Nanobody changes against a Streptomyces AAA+ ATPase

The target is an ORC1/DEAH AAA+ ATPase domain-containing protein from Streptomyces.

Target sequence: MIEKLQAHYGFERMPFGRNLAPGMLHRHDSHNQAVARISWCIAERSIGVVTGEVGAGKTVSVRTCLDALDPSKYSVVYIPNPMIGVRGIHEVIVNTFGQTPSHLGSRLTVQTGKVLLAEREERGRTPVLVIDEAHLMSYEQLESIRMLTNQGMDQDSPLSCLLVGQPTLRRTMKLAVLAALEQRTALRYTMPGMTSTETTSYVAHHLKIAGRPDQLFTEDALTLIHTTSRGYPRARSTTSPSKPSSPPSPPARTSSTRPPPARP

Starting nanobody, numbered sequentially along the chain: EVQLQASGGGLVQAGGSLRLSCAASRSDSSITFMGWYRQAPGKQRELVASIWNDGDTFYPDSVKGRFAISRDNAENTVYLQMNSLKPEDTAVYYCNTLTLNIDVFWGQGTQVTVSS

The two are predicted to dock like this:
């Protein structure tokens, strides 16, 4: 059962068993390697940077780690998008731990540090700050993260921090203005994306196992899977039920269409 | 549960070498990371080498070029080759491992003493 030509709908039960296509073994292994690194970063209370193209599985790997955390030992602060400014990050932290953020910025910064230390020292839980879309963070936000891990003391950092984003984040962090943050970053991991060849191998392998030789369906499946694995922005705009759904994305390449809700 | 057995410490003259080993119990294809840490008296434990199950390694600047970590997957054993030892390398050395479910397991320490 290729449960899952409809699998772009029912991705909940993806078959990651023993019979993965050769190309997909690398993606499964990449997920495991990402989970391992993220887990280590959390246990070490370090700053970690995980990057990859949209669709590389960054969010899945992060959620796997966060879902595995013991809530008696770890307290997660998840920021899905950093477009809330420097103050916004502090407010989310303070609110998450049950306090009202101070109206004064200098007092808020001190308050944030105290809240993080109290979570560890009084409740025995390590704060885990996860910022997704971190490639959108300003230099000021990135510097604010560094300052939270260095509250003027050379003791253990009070939190674990994961910055998750697109590959431009790594280039930004190499800028001289962020050298101190780069020095404090213990984890740097880049998740590979699936190539067009890996997508082709995956679909061909599963169709062969299912006893379905090459057909036009195979080409359409390759296009849907490849577009999904790359997180193609044009596919995002095609999910609107506006008039343009009838000229679907031009098949400039058979592999560039995001999987819509199928019309089986 | 993973059990770790560390060995190979001892007394050595400055400039000498030691090789530490750390054997993991037989349970663990789930082991994704193995690391060596050290702790000198009155100081915090610090990472001195690590290796991932894909072979990626890391060393802090204080030991880079002098220490080498390696892994024998068939024996579930990690080694730390320590060369050009200095008195400041004197510490208790610990190995640890991390599993996919974020459990950290530590071995017993092994003393390394570097005399000047």
């Amino acid at each position: 059962m290729i449960e899952k030509l409809q699998a772009h709908y029912g991705f909940e039960r993806m078959p990651f068993g023993r019979n993965l296509a050769p190309g997909m073994l690398h993606r499964h292994d990449s997920h495991n390697q990402a989970v391992a690194r993220i887990s280590w970063c959390i246990a070490e209370r370090s700053i970690g940077v995980v990057t990859g193209e949209v669709g590389a599985g960054k969010t899945v790997s992060v959620r796997t780690c966060l879902d595995a955390l013991d809530p008696s030992k770890y307290s997660v602060v998840y920021i899905p998008n950093p477009m809330i400014g420097v103050r916004g990050i502090h407010e989310v932290i303070v609110n998450t731990f049950g306090q009202t953020p101070s109206h004064l910025g200098s007092r808020l910064t001190v308050q944030t540090g105290k809240v993080l230390l109290a979570e560890r020292e009084e409740r025995g839980r390590t704060p885990v700050l996860v910022i997704d879309e971190a490639h959108l963070m300003s230099y000021e936000q990135l510097e604010s993260i560094r300052m939270l891990t260095n509250q003027g003391m050379d003791q253990d950092s009070p939190l674990s921090c994961l910055l998750v984003g697109q590959p431009t984040l790594r280039r930004t962090m190499k800028l001289a203005v962020l050298a101190a943050l780069e020095q404090r970053t213990a984890l740097r991991y880049t998740m590979p994306g699936m190539t067009s060849t890996e997508t082709t191998s995956y679909v061909a392998h599963h169709l062969k196992i299912a006893g379905r030789p090459d057909q036009l369906f195979t080409e359409d499946a390759l296009t849907l899977i490849h577009t999904t694995s790359r997180g193609y922005p044009r596919a995002r705009s095609t999910t609107s039920p506006s008039k343009p759904s009838s000229p679907p994305s031009p098949p400039a390449r058979t592999s560039s269409t995001r999987p819509p809700p199928a019309r089986p | 549960e993973v059990q770790l057995q560390a060995s190979g410490g001892g007394l050595v003259q400055a400039g000498g070498s030691l090789r530490l080993s750390c054997a993991a119990s037989r349970s663990d294809s789930s082991i994704t990371f193995m690391g060596w840490y050290r702790q000198a008296p009155g100081k915090q434990r610090e990472l001195v080498a690590s290796i991932w199950n894909d072979g990626d390694t890391f060393y802090p600047d204080s030991v880079k070029g002098r220490f080498a970590i390696s892994r024998d997957n068939a024996e579930n054993t990690v080694y730390l080759q320590m060369n050009s030892l200095k008195p400041e390398d004197t510490a208790v050395y610990y190995c640890n491992t991390l599993t996919l479910n974020i459990d950290v397991f530590w071995g017993q320490g092994t003393q390394v003493t570097v005399s000047s």

All structures and binding outcomes here are computed predictions, not laboratory measurements.

What happens when the binder's Asn53, hydrogen-bonded to target Gln33, changes to Arg, and its Leu98, resting on target Ser39 and Trp40, changes to Phe? The variant matches the starting baseline in silico and is not kept. Arg53 trades the hydrogen bond for a salt bridge with target Asp29, Phe98 keeps the same partners, and binder Asp54 leaves Gln33. Gains and losses may cancel.

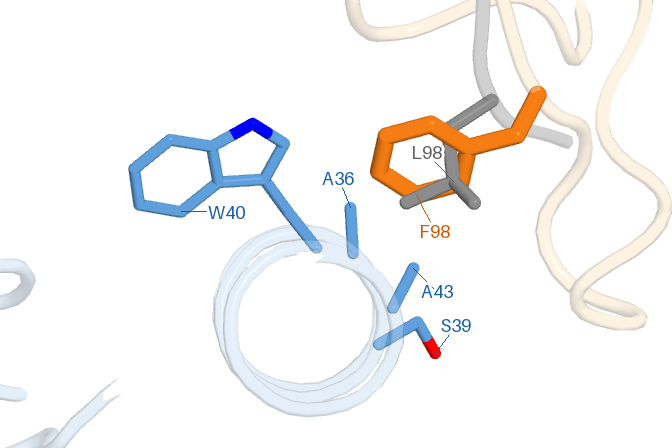
Leu98 to Phe near Ser39 and Trp40, with the old side chain gray, the new one orange and target residues blue. Here and below, any dashes link polar atoms that lie close in one sampled model; only those that persist from model to model count as bonds in the text.

Binder Asp54 lies against target Gln33 and forms a salt bridge with Arg37. What follows from Asp54 to Gly together with Leu98 to Ser, beside target Ser39 and Trp40? The pair badly underperforms in silico, and no reliable binding geometry emerges. Losing a charge and a hydrophobic side chain could each be costly, but their effects cannot be separated.

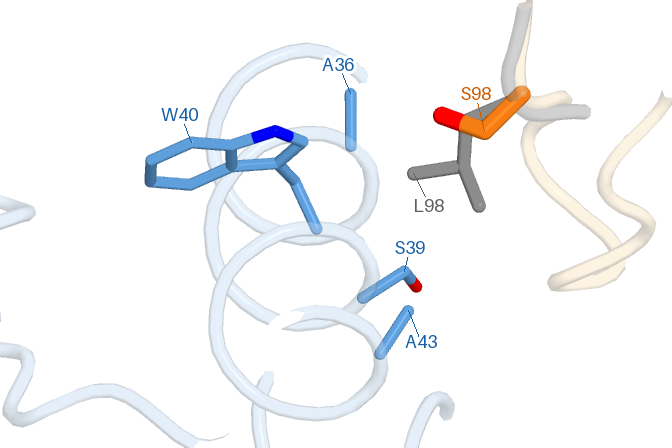
Leu98 to Ser, overlaid near target Ser39 and Trp40.

How does Asn101 to Arg fare, at a CDR3 position that only grazes target Ala68? It ties with the baseline in silico and is set aside. Arginine also just brushes Ala68, so its charge apparently finds no partner.

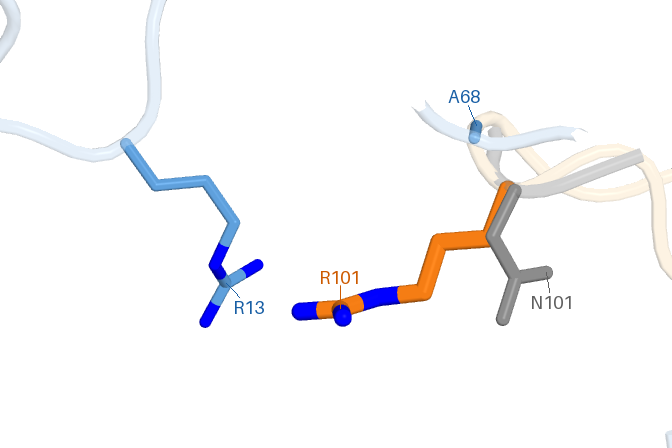
Asn101 to Arg, with target Arg13 and Ala68.

Binder Phe33 packs against target Trp40, while binder Leu100 skims target Val35 and Ser39. What do Phe33 to Trp and Leu100 to Val do together? In silico they underperform by a wide margin, leaving the binder's placement uncertain. The larger ring may fit poorly at Trp40, though valine could share the blame.

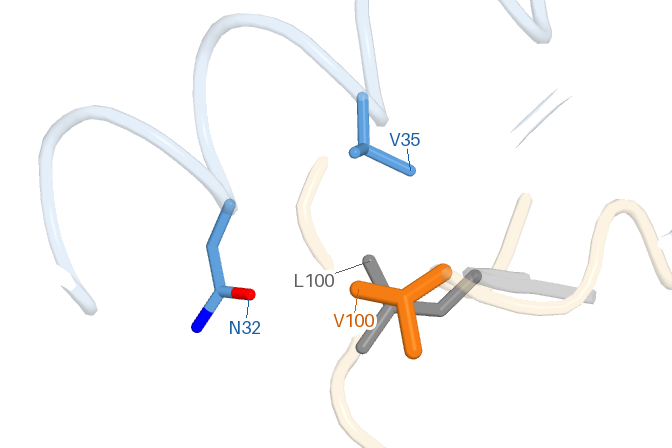
Leu100 to Val, with target Asn32 and Val35.

Binder Trp52 covers target Ala36, Arg37 and Trp40. What comes of Trp52 to Phe, combined with Leu100 to Lys at the light contact with target Val35 and Ser39? This variant outperforms in silico and becomes the baseline. Phe52 keeps the same partners, and Lys100 grazes Ser39 and Ala68. The binder shifts, its Ile102 reaching target Ile42 as its Asn53 loses the bond to Gln33. Better hydrophobic seating may explain the gain, but neither change is tested alone.

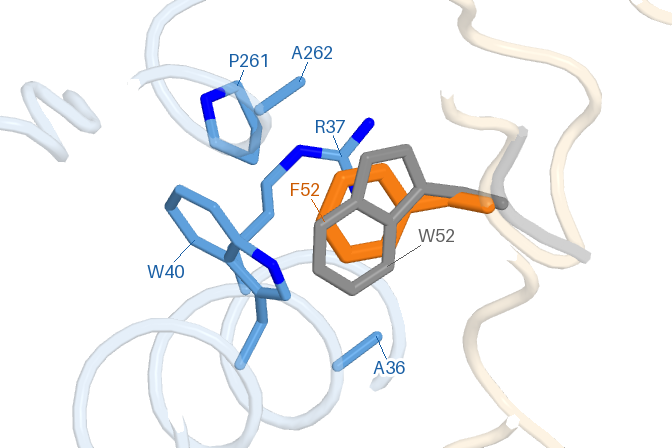
Trp52 to Phe, with target Ala36, Arg37 and Trp40.

What about Phe52 to Leu, on that same target patch of Ala36, Arg37 and Trp40? Leucine underperforms in silico, so Phe stays. It holds Ala36 and Arg37 but misses Trp40, suggesting that an aromatic ring bridges the patch better. Binder Leu98 gains target Ala43, but binder Ile102 loses target Cys65, and binder Asp103 approaches the like charge of target Asp70.

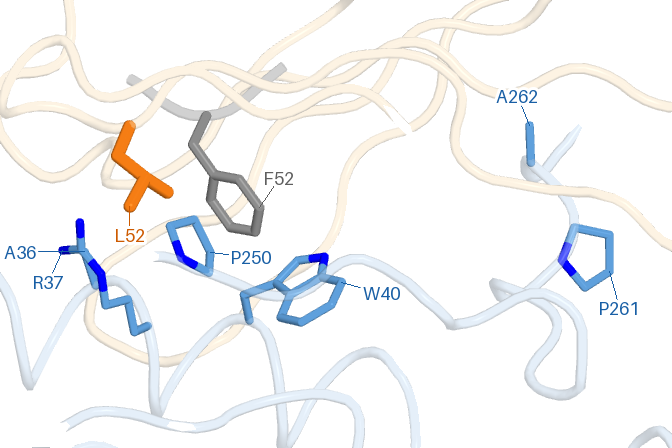
Phe52 to Leu, with target Ala36, Arg37 and Trp40.

Binder Phe58, in CDR2, has no consistent contact with the target. What is the effect of Phe58 to Asp? The change outperforms the baseline in silico and is carried forward. Asp58 has no consistent partner either, and binder Ile102 loses target Cys65 as the pose moves. The contacts do not explain this gain.

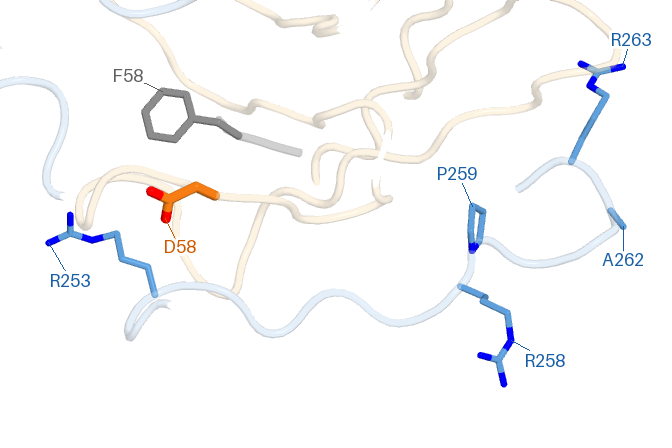
Phe58 to Asp, with target Arg253, Arg258 and Arg263.

How does the binder respond to Phe33 to Leu, against target Trp40, plus Val104 to Ile, which starts out barely reaching target Ala43? It underperforms severely in silico, with no trustworthy pose. Losing the ring next to Trp40 is a plausible cause, although this step does not isolate it.

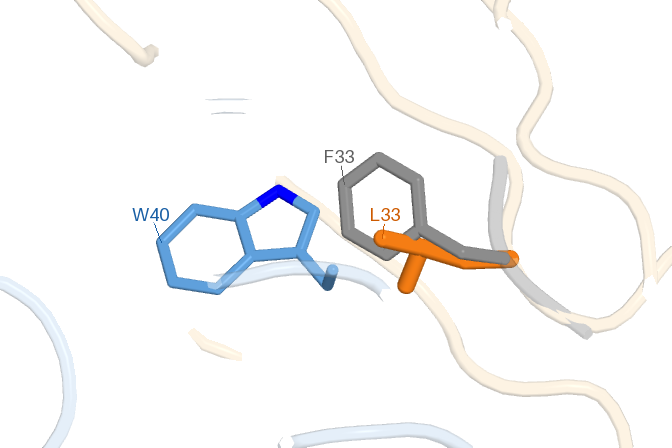
Phe33 to Leu, overlaid beside target Trp40.

Binder Asn53 now only brushes target Ala36, and binder Gly55 has no regular partner. Where do Asn53 to Trp and Gly55 to Leu lead? The result underperforms in silico and is dropped. Yet Trp53 packs on target Asn32 and Gln33 and hydrogen-bonds to the Asn32 backbone, while binder Asp54 gains a bond to Gln33. Leu55 finds no partner. Replacing glycine may strain the CDR2 turn, a cost these contacts would not reveal.

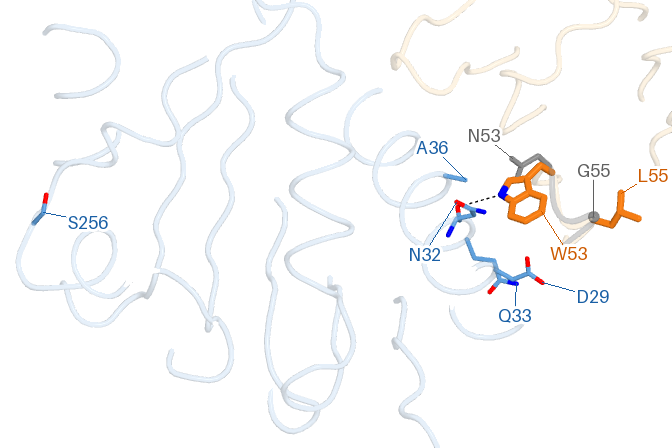
Asn53 to Trp and Gly55 to Leu, with target Asn32, Gln33 and Ala36.

Binder Asp56 forms a salt bridge with target Arg37. What does Asp56 to Glu do? Performance in silico is essentially unchanged, and Asp stays. The longer glutamate scarcely meets Arg37, so this bridge seems dispensable, perhaps because binder Asp54 also pairs with that arginine.

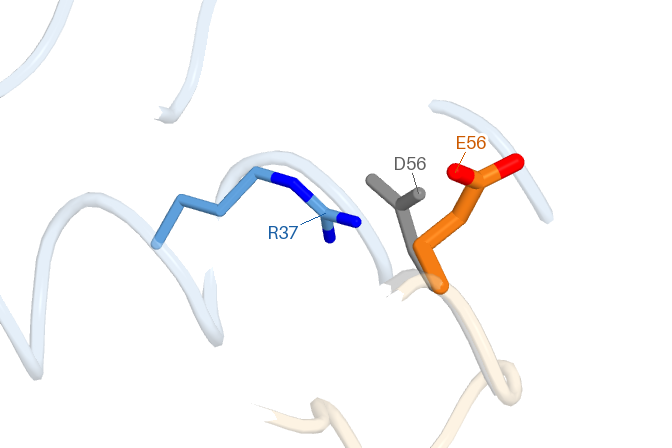
Asp56 to Glu, beside target Arg37.

What results from the binder changes Phe52 to Glu, over target Ala36, Arg37 and Trp40, and Asn53 to Tyr, at the edge of Ala36? The variant heavily underperforms in silico and cannot be placed with confidence. Glutamate could in principle pair with Arg37, but probably covers this patch poorly. Tyrosine's share is unknown.

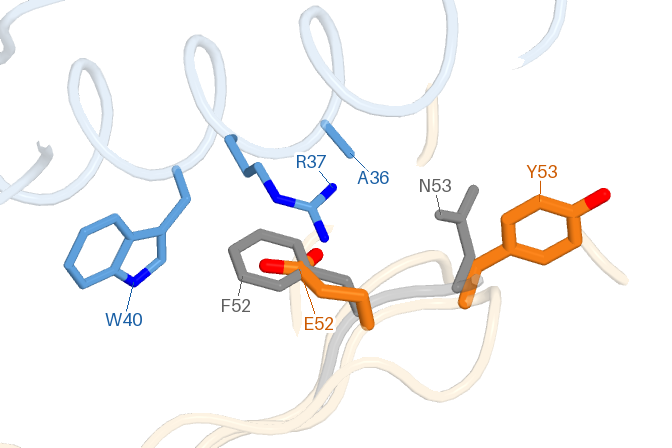
Phe52 to Glu and Asn53 to Tyr, overlaid near target Ala36, Arg37 and Trp40.

How does Phe33 to Asp fare alone, where the binder's ring meets target Trp40? It underperforms drastically in silico, and no dependable pose remains. This single change shows that the position matters, likely because a small charged group cannot replace a nonpolar face against tryptophan.

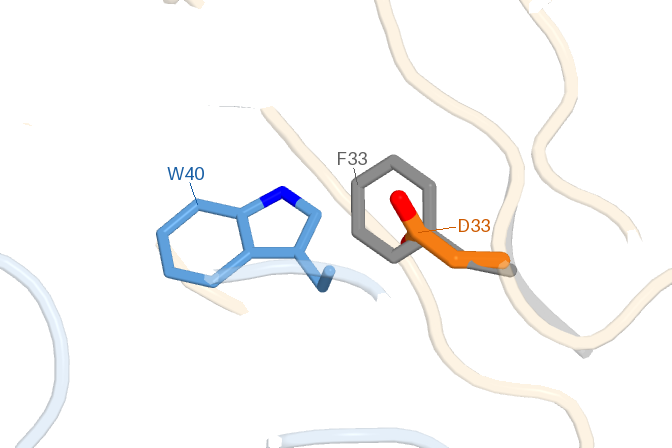
Phe33 to Asp, beside target Trp40.

Binder Asp56 pairs with target Arg37, and binder Asn101 lightly touches target Ala68 and Asp70. What follows from Asp56 to Gln with Asn101 to Met? The variant runs level with the baseline in silico and is not adopted. Gln56 hydrogen-bonds to Arg37, and Met101 merely grazes Ala68. A neutral polar group appears sufficient at 56.

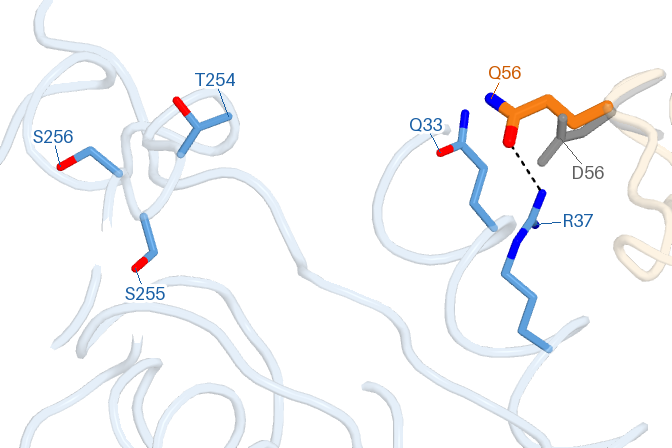
Asp56 to Gln, with target Gln33 and Arg37.

What does Phe52 to Asp do by itself, facing target Ala36, Arg37 and Trp40? In silico it greatly underperforms, with no settled binding geometry. Read alongside the glutamate and leucine variants, this suggests that the binder needs broad nonpolar cover here more than a charge to match Arg37.

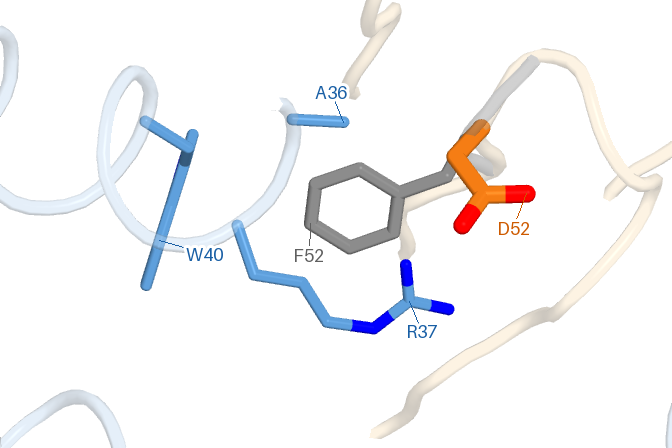
Phe52 to Asp, overlaid near target Ala36, Arg37 and Trp40.

Binder Asn96 just reaches target Glu44, and binder Lys100 skims target Ser39 and Ala68. How do Asn96 to Leu and Lys100 to Gln compare with the baseline? They underperform in silico and are discarded. Leu96 has no stable contact, Gln100 brushes only Ala68, and binder Leu98 gains target Ala43. These small differences offer no clear explanation.

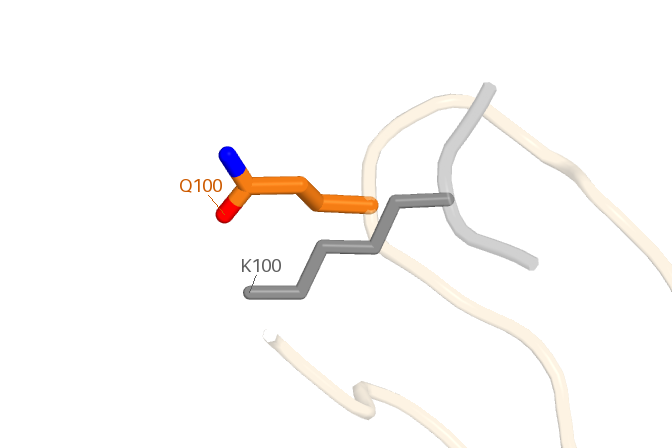
Lys100 to Gln, with no target residue close enough to be drawn.

What happens with Phe33 to Trp, against target Trp40, and Asp56 to His, at the salt bridge to target Arg37? The combination underperforms sharply in silico. Trp33 still meets Trp40, but His56 hardly reaches Arg37. Binder Tyr37 stops packing on target Glu44, and binder Ile102 loses a backbone hydrogen bond to target Tyr74. Since position 56 tolerates other changes and both Trp33 variants do badly, the bulkier ring is the likelier culprit.

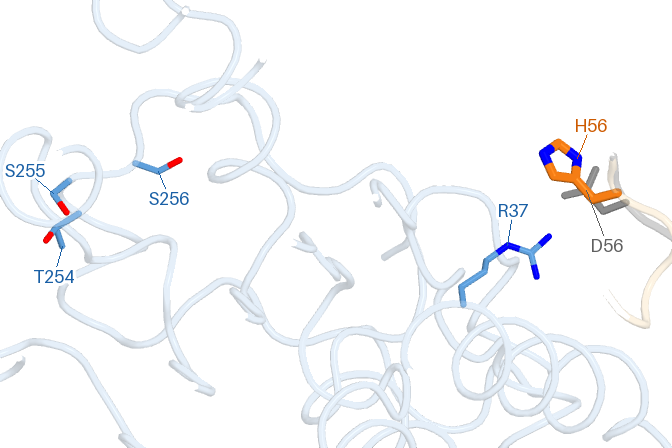
Asp56 to His, with target Arg37 and Ser255.

Binder Thr32 sits on target Ala36, and binder Val104 barely reaches target Ala43. What comes of Thr32 to Leu with Val104 to Phe? The pair outperforms the baseline in silico and is kept. Leu32 stays on Ala36, Phe104 spreads across target Trp40, Ala43 and Glu44, and binder Ile102 regains target Cys65. Fuller coverage of the helix probably helps, though the credit cannot be divided.

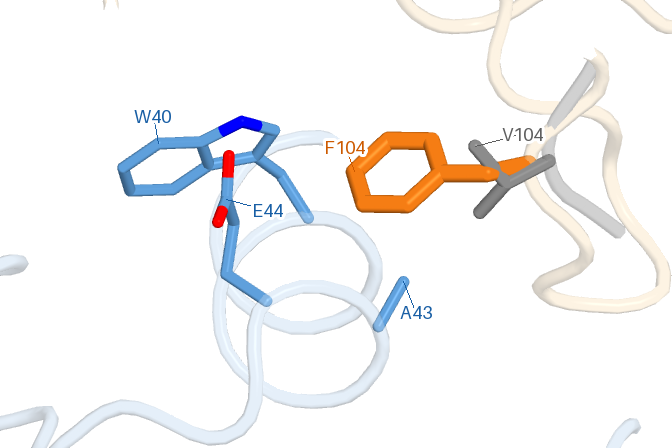
Val104 to Phe, with target Trp40, Ala43 and Glu44.

The best design carries Thr32 to Leu, Trp52 to Phe, Phe58 to Asp, Leu100 to Lys and Val104 to Phe. It far outperforms the starting nanobody in silico, and its interface is predicted with confidence.

Its sequence is: EVQLQASGGGLVQAGGSLRLSCAASRSDSSILFMGWYRQAPGKQRELVASIFNDGDTDYPDSVKGRFAISRDNAENTVYLQMNSLKPEDTAVYYCNTLTKNIDFFWGQGTQVTVSS

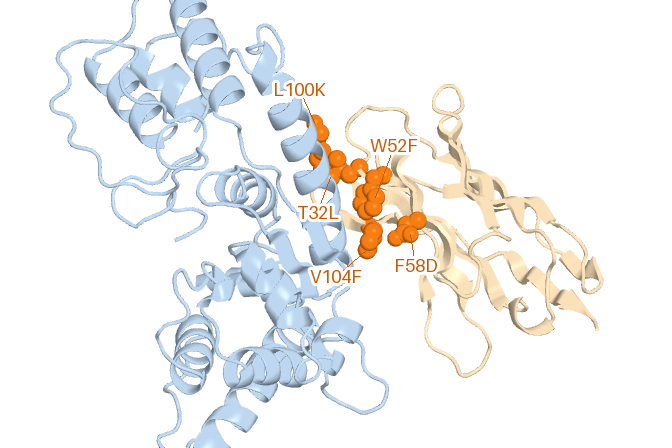
The final complex, with the target pale blue, the binder pale orange and the side chains that differ from the start as orange spheres.

The predictions favor a binder that surrounds target Trp40 with aromatic and other nonpolar side chains. Phenylalanine is preferred at binder positions 33 and 52, with Leu98 and Phe104 completing the cluster and Leu32 covering target Ala36. Binder Ile102 extends the hydrophobic contact to target Ile42, Ala43, Cys65 and Leu69, while its backbone bonds to Tyr74.

Polar contacts border this core in the model. Binder Tyr37 hydrogen-bonds to target Trp40 and Glu44, binder Asp54 and Asp56 pair with target Arg37, and binder Asp103 pairs with target Lys73. Binder positions 56 and 101 allow some variety, and Asp58 is favored for reasons that remain unclear.

The predictions argue against acidic residues at binder positions 33 and 52, and against leucine at 52. Less directly, they discourage tryptophan or leucine at 33, trimming Asp54 and Leu98 together, and adding bulk at both 53 and 55, where extra contacts bring no predicted benefit.